The target is a flavin reductase from Micromonospora krabiensis, or possibly one domain of it: MVGPVPHTAQRPIWLCRECQEPWPCEPARLELQMQFRNGKASLAAYMAGYLTDAIGDMIKLLPDPNPAPDSQALFDRFIAWTNPSLHPDGGDR

The starting binder is a nanobody of 122 residues: QVQLVESGGGVVQAGGSLRLSCAASGSTSSIVRMAWYRQAPGNVRRLVAAIIVKDGSINYEDSVRGRFTISRDNAENTVSLQMNSLKPEDTAIYYCNVVYFSSSTRVFAPSWGQGTQVTVSS

Here is the predicted structure of the unmutated complex.
């Protein structure tokens, strides 16, 4: 692992502690892909735990009436990048 | 969708005090956290203090705990940082930050001020 700066999530707002982009940021995704290079299904499961935490934090922080979290956007952000086969295939005709 | 304007920076002797202020405008009802960050030359921008809008909970970097006080004015969407017992190592550009819920992406997003210089001379 190279890099002097860890890209970890800052709860409850789920921005990267280092770059302040929505976590997982691109460097965090790359690091996680390296850590799980032999187990993409394990990476997806690992990230599903974080997605659960992020949804809970979001509900607690948002004002009432609470805008519903975008389930597809959250899936794309936390899960879909872990395995290309999880992406919708709507463009092939 | 949230604009930020900082004020209150300047030059002060060690042991002195400054008060930073930041006014938020735009889609301010979507703000969930207000914070101050600082960046010394050659370093990354780091959190100094933050306040959660919904429950008022506050977090400080260890090096400023007891010397700095973050506060929020609900009516004005203003966050302030009272900085007492200033040290030369507090010299940095201080940035106001908010985290808001973006209606377009439906996730949290940051917004940043332009920064204000704080210089503490010995």
């Amino acid at each position: 692992m190279v890099g002097p700066v860890p890209h970890t999530a800052q709860r409850p707002i789920w921005l990267c502690r280092e770059c302040q982009e929505p976590w997982p940021c691109e460097p965090a995704r790359l690091e996680l892909q390296m850590q799980f290079r032999n187990g993409k299904a394990s990476l997806a499961a690992y990230m599903a735990g974080y997605l659960t935490d992020a949804i809970g934090d979001m509900i607690k922080l948002l004002p009432d009436p609470n805008p519903a979290p975008d389930s597809q956007a959250l899936f794309d952000r936390f899960i879909a990048w872990t395995n290309p086969s999880l992406h919708p295939d709507g463009g092939d005709r | 969708q949230v604009q930020l304007v900082e004020s209150g920076g300047g030059v002060v002797q060690a042991g002195g005090s400054l008060r930073l202020s930041c006014a938020a405008s735009g889609s301010t009802s979507s703000i969930v956290r207000m914070a101050w960050y600082r960046q010394a030359p050659g370093n990354v921008r780091r959190l100094v203090a933050a306040i959660i809008v919904k429950d008022g909970s506050i977090n400080y970097e260890d090096s400023v705990r007891g010397r700095f006080t973050i506060s929020r004015d609900n009516a004005e969407n203003t966050v302030s940082l009272q900085m007492n017992s200033l040290k030369p190592e507090d010299t940095a550009i201080y940035y106001c930050n908010v985290v808001y819920f973006s209606s377009s992406t439906r996730v949290f997003a940051p917004s940043w001020g332009q920064g204000t210089q704080v210089t503490v001379s010995s």

The site combines a target loop running from Gln10 to Pro22, a helix carrying Met58 and Leu61, the loop from Leu62 to Asp70, and a further helix carrying Leu74 and Arg77. Both chains are numbered sequentially, without antibody conventions. All structures and outcomes here are computed predictions, and real binding may differ. Each design swaps binder residues in the baseline, the best sequence so far, and is compared with it.

Lys54Asp changes a CDR2 lysine that touches target Leu61 and hydrogen-bonds to the backbone at Lys60 and Leu62. Predicted binding is weaker. The aspartate only grazes target Lys60, probably because a short acidic side chain cannot donate hydrogen bonds to backbone carbonyls.

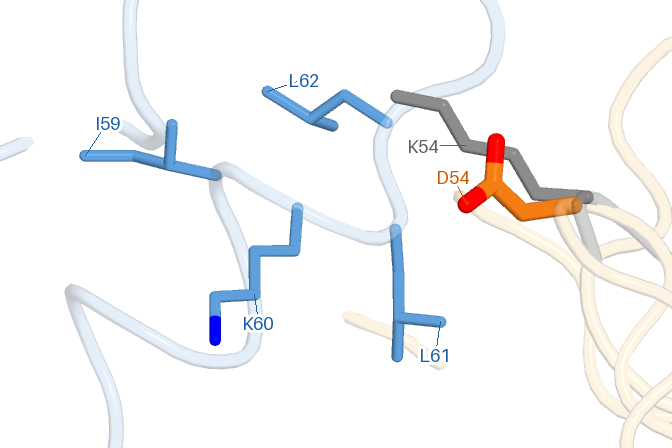
Lys54Asp beside target Lys60, Leu61 and Leu62, with the old side chain in gray, the new in orange and target residues in blue. In every panel, a dashed line is a polar contact in that particular model; only those that persist from model to model count as bonds in the text.

Val32Lys replaces a CDR1 valine resting against target Leu61. The design ranks far lower, and the binder cannot be placed reliably. A charge may be poorly tolerated against this leucine.

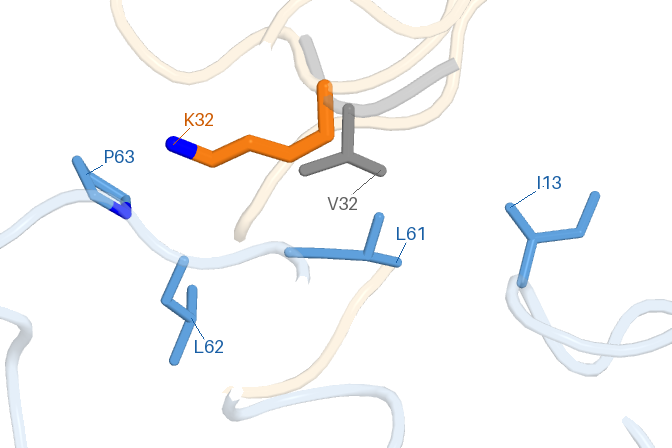
Val32Lys near target Ile13, Leu61 and Leu62.

Val32His puts a polar ring at the same Leu61 contact. Predicted binding is much weaker, again without a dependable arrangement. Together, these swaps suggest that the position suits a compact nonpolar residue.

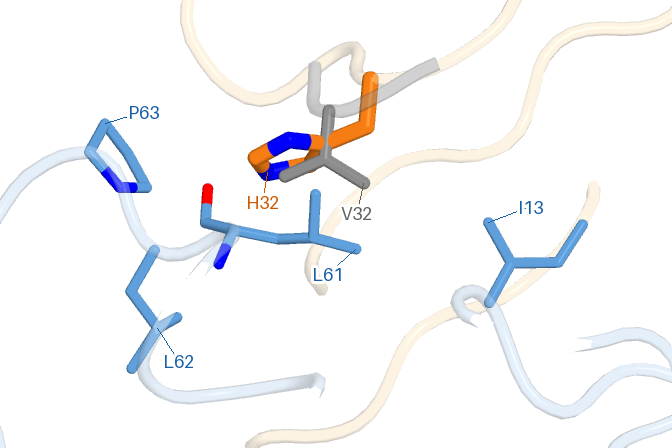
Val32His near target Ile13, Leu61 and Leu62.

Arg106Lys/Phe108His alters CDR3, where the arginine contacts target Ala68 and Pro69 and forms a salt bridge with Asp70, while the phenylalanine lies against Ile13, Met58, Leu61 and Leu62. The design is predicted to bind far worse, and its placement is uncertain. Histidine may be too polar for that patch, though the swaps cannot be separated.

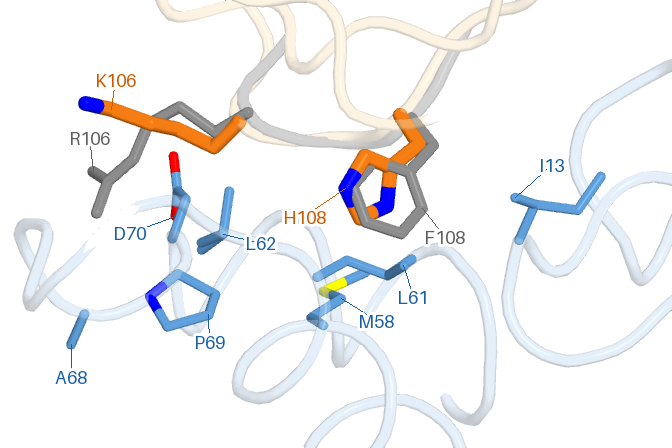
Arg106Lys/Phe108His with target Met58, Leu61, Leu62 and Asp70.

In Arg33Lys/Val99Ala, the CDR1 arginine hydrogen-bonds to target Gln10 and touches Ile13, and the CDR3 valine covers Ile13 and Leu15. The pair ranks lower. No trustworthy complex emerges, so reduced coverage of Ile13 is only a possible explanation.

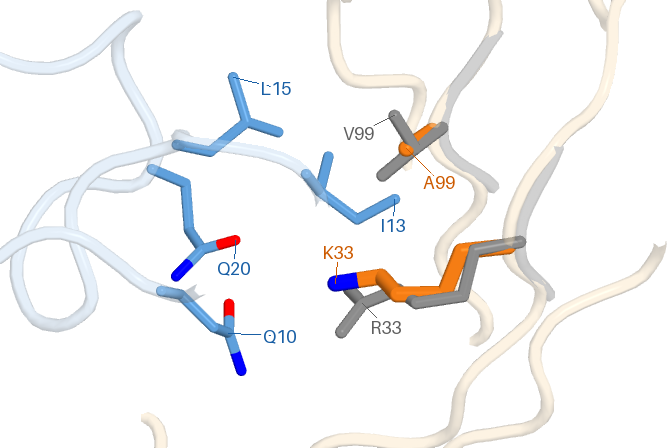
Arg33Lys/Val99Ala with target Gln10, Ile13 and Leu15.

Val32Ile/Val107Asp changes the valines that meet target Leu61 and Leu74, respectively. The modelled interaction gets stronger, and this becomes the baseline. Ile32 keeps the Leu61 contact, while Asp107 forms a salt bridge with target Arg77. The charge pair is a plausible source of the gain, although neither swap is tested alone.

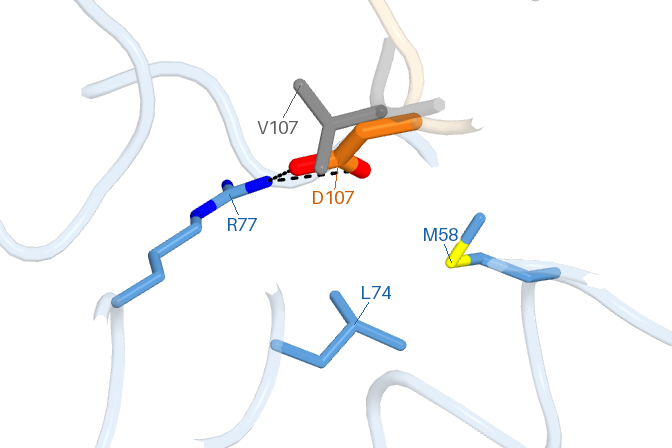
Val107Asp with target Met58, Leu74 and Arg77.

Arg106Ile replaces a residue that, in this baseline, lies against target Pro69 and Asp70 and shares a backbone-to-backbone hydrogen bond with Asp70. Predicted binding is much weaker. Ile106 makes no lasting contact, and binder Phe101 loses target Pro69. Branching close to the backbone may distort this stretch of CDR3.

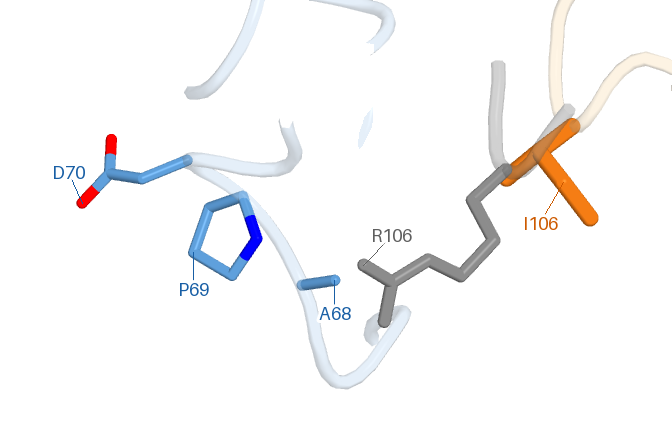
Arg106Ile beside target Ala68, Pro69 and Asp70.

Ile52Met/Asp107Phe exchanges a CDR2 contact with target Leu61 and the aspartate paired with Arg77. The design ranks lower. Met52 still meets Leu61, and Phe107 spreads over target Trp14, Ala54, Met58, Leu74 and Arg77. However, the salt bridge and binder Arg106's backbone bond to Asp70 are gone, suggesting that wider nonpolar contact does not make up for them.

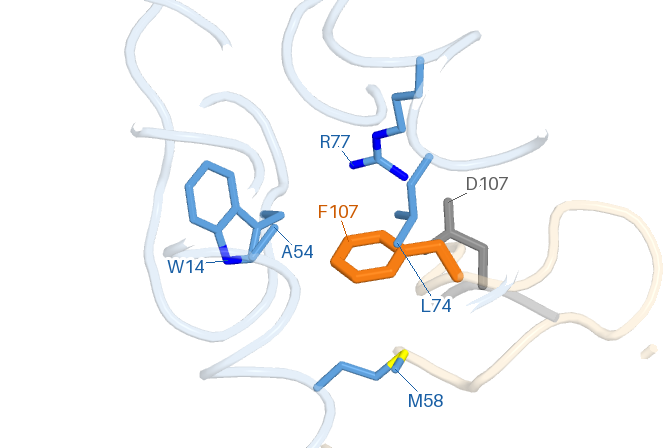
Asp107Phe among target Trp14, Ala54, Met58, Leu74 and Arg77.

Phe108Tyr adds a hydroxyl to the ring that sits among target Ile13, Met58, Leu61 and Leu62. The modelled interaction gets much weaker. Tyrosine retains only Met58 and Leu62, and binder Phe101 and Arg106 both lose target Pro69. The patch probably lacks room or a polar partner for the hydroxyl.

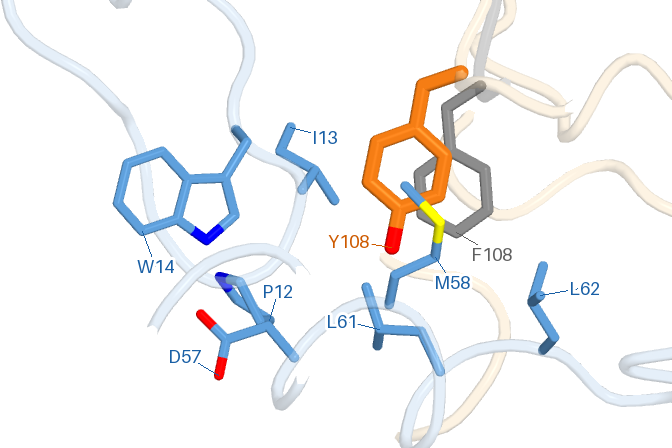
Phe108Tyr among target Ile13, Met58, Leu61 and Leu62.

Lys54Thr/Pro110Phe changes the lysine bonded to the target backbone at Lys60 and Leu62, along with a CDR3 proline on target Leu15. This design is predicted to bind far worse. Phe110 reaches both Leu15 and Pro22, but Thr54 merely touches target Pro63. As with aspartate, losing the lysine's reach may matter, and removing proline could also loosen CDR3.

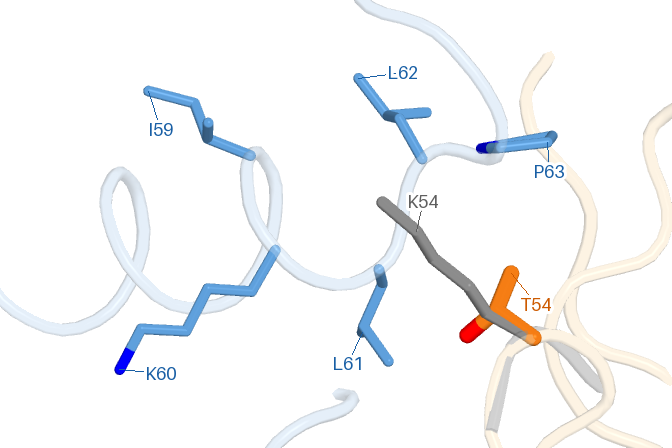
Lys54Thr beside target Lys60, Leu62 and Pro63.

Phe101Leu/Arg106Asn replaces a CDR3 ring spanning target Met58, Leu62, Pro67 and Pro69, and the arginine alongside Pro69 and Asp70. Predicted binding is weaker. Asn106 hydrogen-bonds to Asp70, but Leu101 only brushes Leu62, so it seems too small to bridge the surface the ring covers.

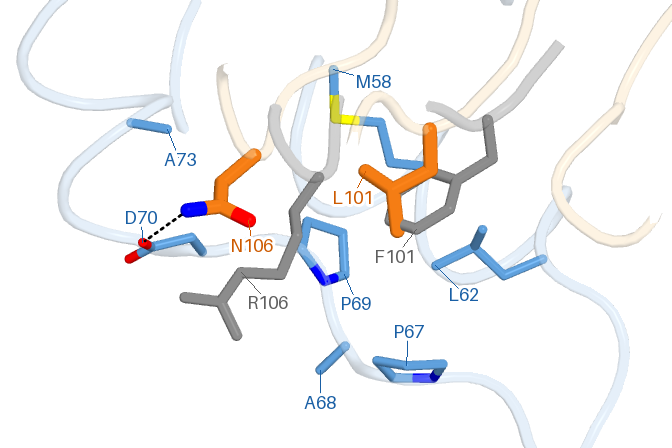
Phe101Leu/Arg106Asn with target Leu62, Pro67, Pro69 and Asp70.

Ile52Trp/Phe101Val enlarges the residue on target Leu61 and shrinks that same spanning ring. It ranks lower. Trp52 adds target Pro12 and Ile13, whereas Val101 keeps only Leu62 and binder Arg106 loses its backbone bond to Asp70. The extra CDR2 contact apparently fails to offset the CDR3 losses.

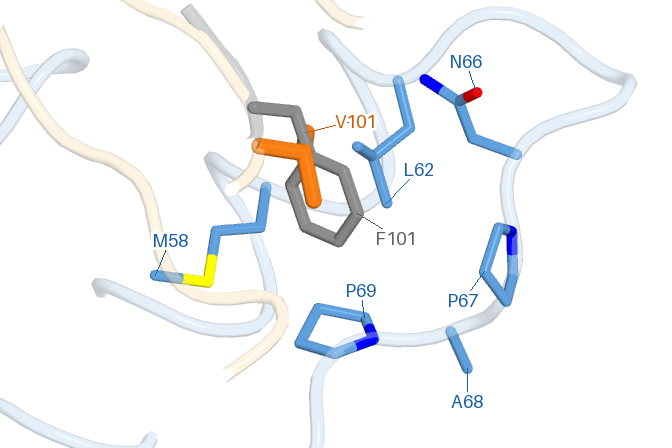
Phe101Val with target Met58, Leu62, Pro67 and Pro69.

Ile52Ser/Pro110Glu puts polar residues where the binder meets target Leu61 and Leu15. The design is predicted to bind far worse, with no reliable docking. Either swap could be responsible, since each removes a nonpolar partner from a leucine.

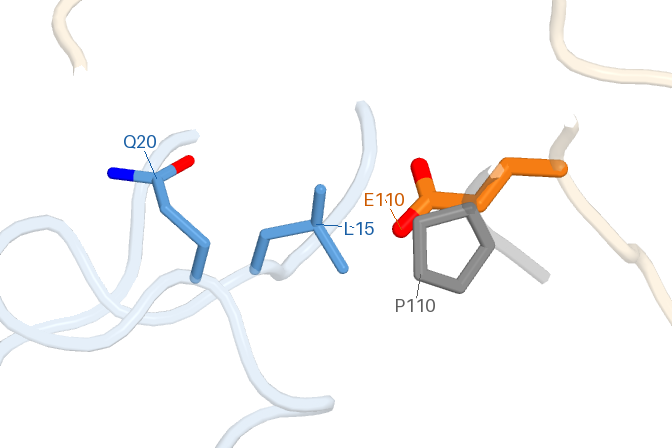
Pro110Glu near target Leu15 and Gln20.

Arg33Pro/Phe108Tyr changes the arginine on target Gln10 and Ile13 and the ring against Ile13, Met58, Leu61 and Leu62. It ranks far lower, and the binder's position is unresolved. Tyr108 is already costly alone, so little can be concluded about the proline.

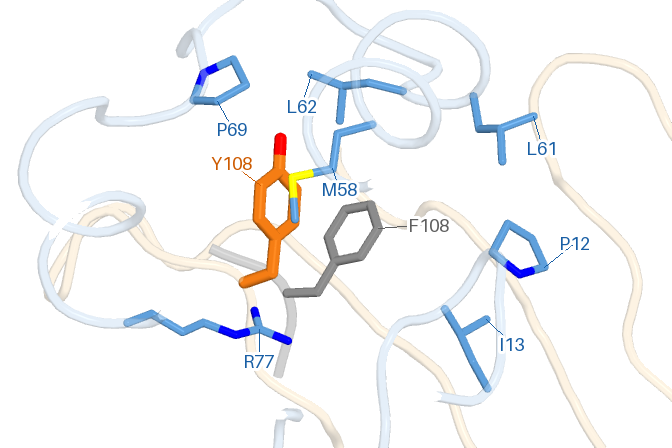
Phe108Tyr with target Ile13, Met58, Leu61 and Leu62.

Phe101Met/Phe108Val removes both rings that share target Met58 and Leu62. The modelled interaction gets weaker. Met101 just skims Leu62, and Val108 makes only faint contact with target Ile13, Pro22, Met58 and Arg77. Being nonpolar seems insufficient here without the size and shape of the rings.

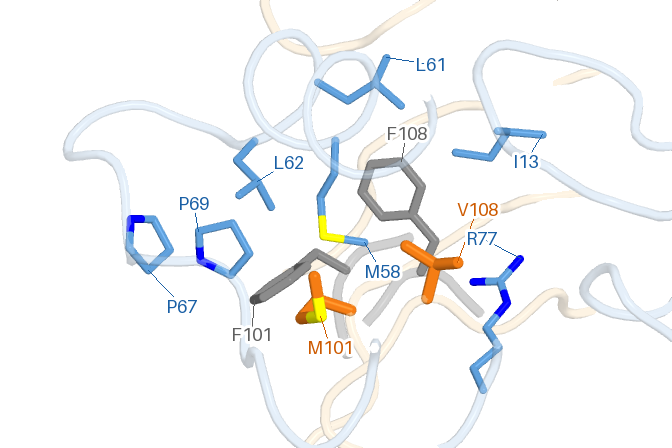
Phe101Met/Phe108Val with target Ile13, Met58, Leu62 and Pro69.

Ile32Val/Arg106Gly restores the original residue on target Leu61 and deletes the side chain lying along Pro69 and Asp70. Predicted binding is stronger, and both swaps enter the baseline. Val32 holds Leu61, and Gly106 preserves the backbone bond to Asp70. The arginine side chain is thus dispensable in this setting. Glycine may accommodate a loop shape that isoleucine resists, though the gain cannot be assigned to it alone.

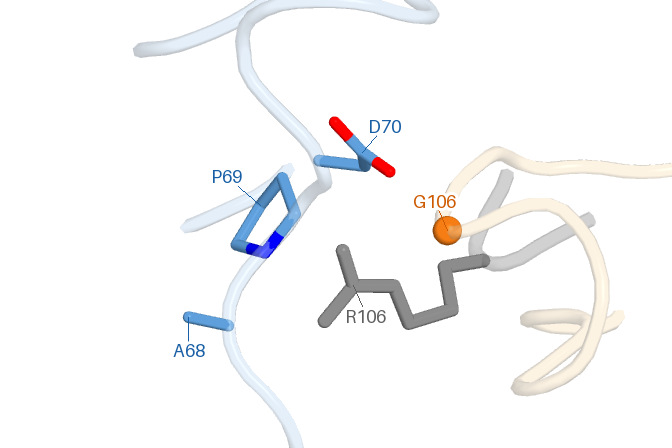
Arg106Gly beside target Ala68, Pro69 and Asp70.

Arg33His replaces an arginine that by now contacts only target Ile13. The design ranks higher and becomes the baseline. His33 keeps that contact, binder framework Arg46 gains a hydrogen bond to the backbone of target Arg17, and binder Lys54 shifts from Leu61 to Leu62. The compact ring may let the binder settle differently, but its own contact does not explain the gain.

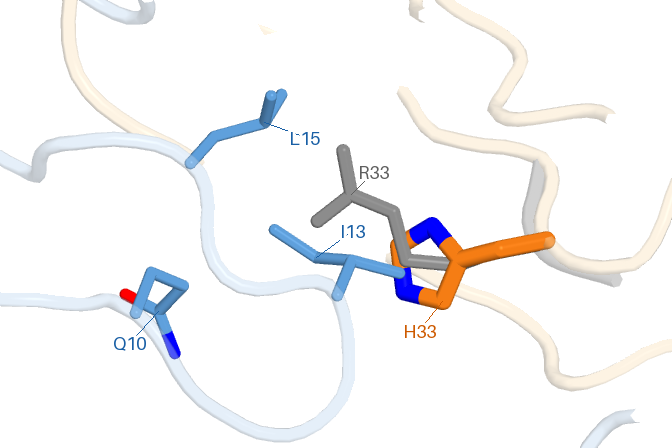
Arg33His with target Gln10, Ile13 and Leu15.

Gly106Tyr/Phe108Ile changes the glycine bonded to target Asp70 and the ring on Met58, Leu61 and Leu62. The modelled interaction gets much weaker. Tyr106 touches Asp70 without the backbone bond, and Ile108 meets only target Ile13. Either loss could account for the drop.

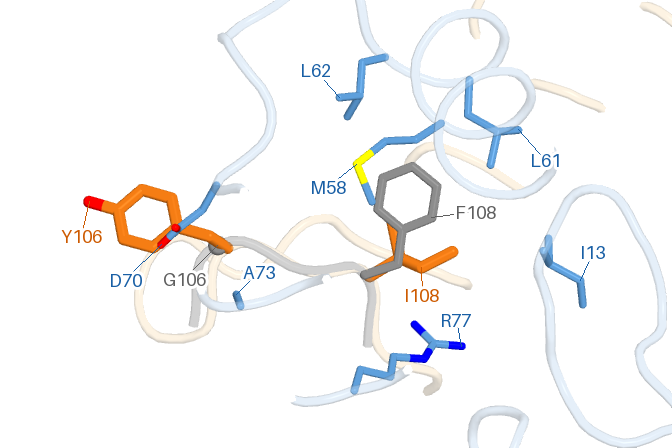
Gly106Tyr/Phe108Ile with target Ile13, Met58, Leu62 and Asp70.

The best design overall carries Arg33His/Arg106Gly/Val107Asp, has a confidently modelled interface, and is predicted to bind far better than the starting nanobody: QVQLVESGGGVVQAGGSLRLSCAASGSTSSIVHMAWYRQAPGNVRRLVAAIIVKDGSINYEDSVRGRFTISRDNAENTVSLQMNSLKPEDTAIYYCNVVYFSSSTGDFAPSWGQGTQVTVSS

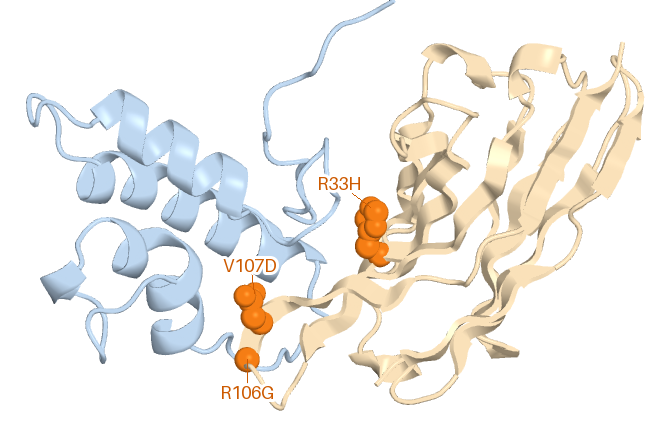
The final complex, with the target in pale blue, the binder in pale orange and side chains that differ from the start as orange spheres.

The predictions favor a binder that covers the target's nonpolar surface around Met58, Leu61 and Leu62 with phenylalanines at 101 and 108, the former extending to Pro67 and Pro69. Around them, aliphatic residues at binder positions 32 and 52 suit target Leu61, His33 and Val99 cover Ile13, and Pro110 rests on Leu15.

At the edges, the predictions favor specific polar contacts: binder Lys54 reaching the target backbone at Leu62 and the charge of Asp64, Asp107 paired with target Arg77, and a residue at 106, such as glycine, that maintains the backbone bond to Asp70. Binder framework residues 37, 44, 45, 46 and 112 also meet the target between Arg17 and Gln20, although no swap tests them. The changes to avoid are lysine or histidine at 32, a short side chain at 54, isoleucine at 106 and tyrosine at 108. Replacing either phenylalanine with a smaller residue also looks unfavorable, though that evidence comes only from paired swaps.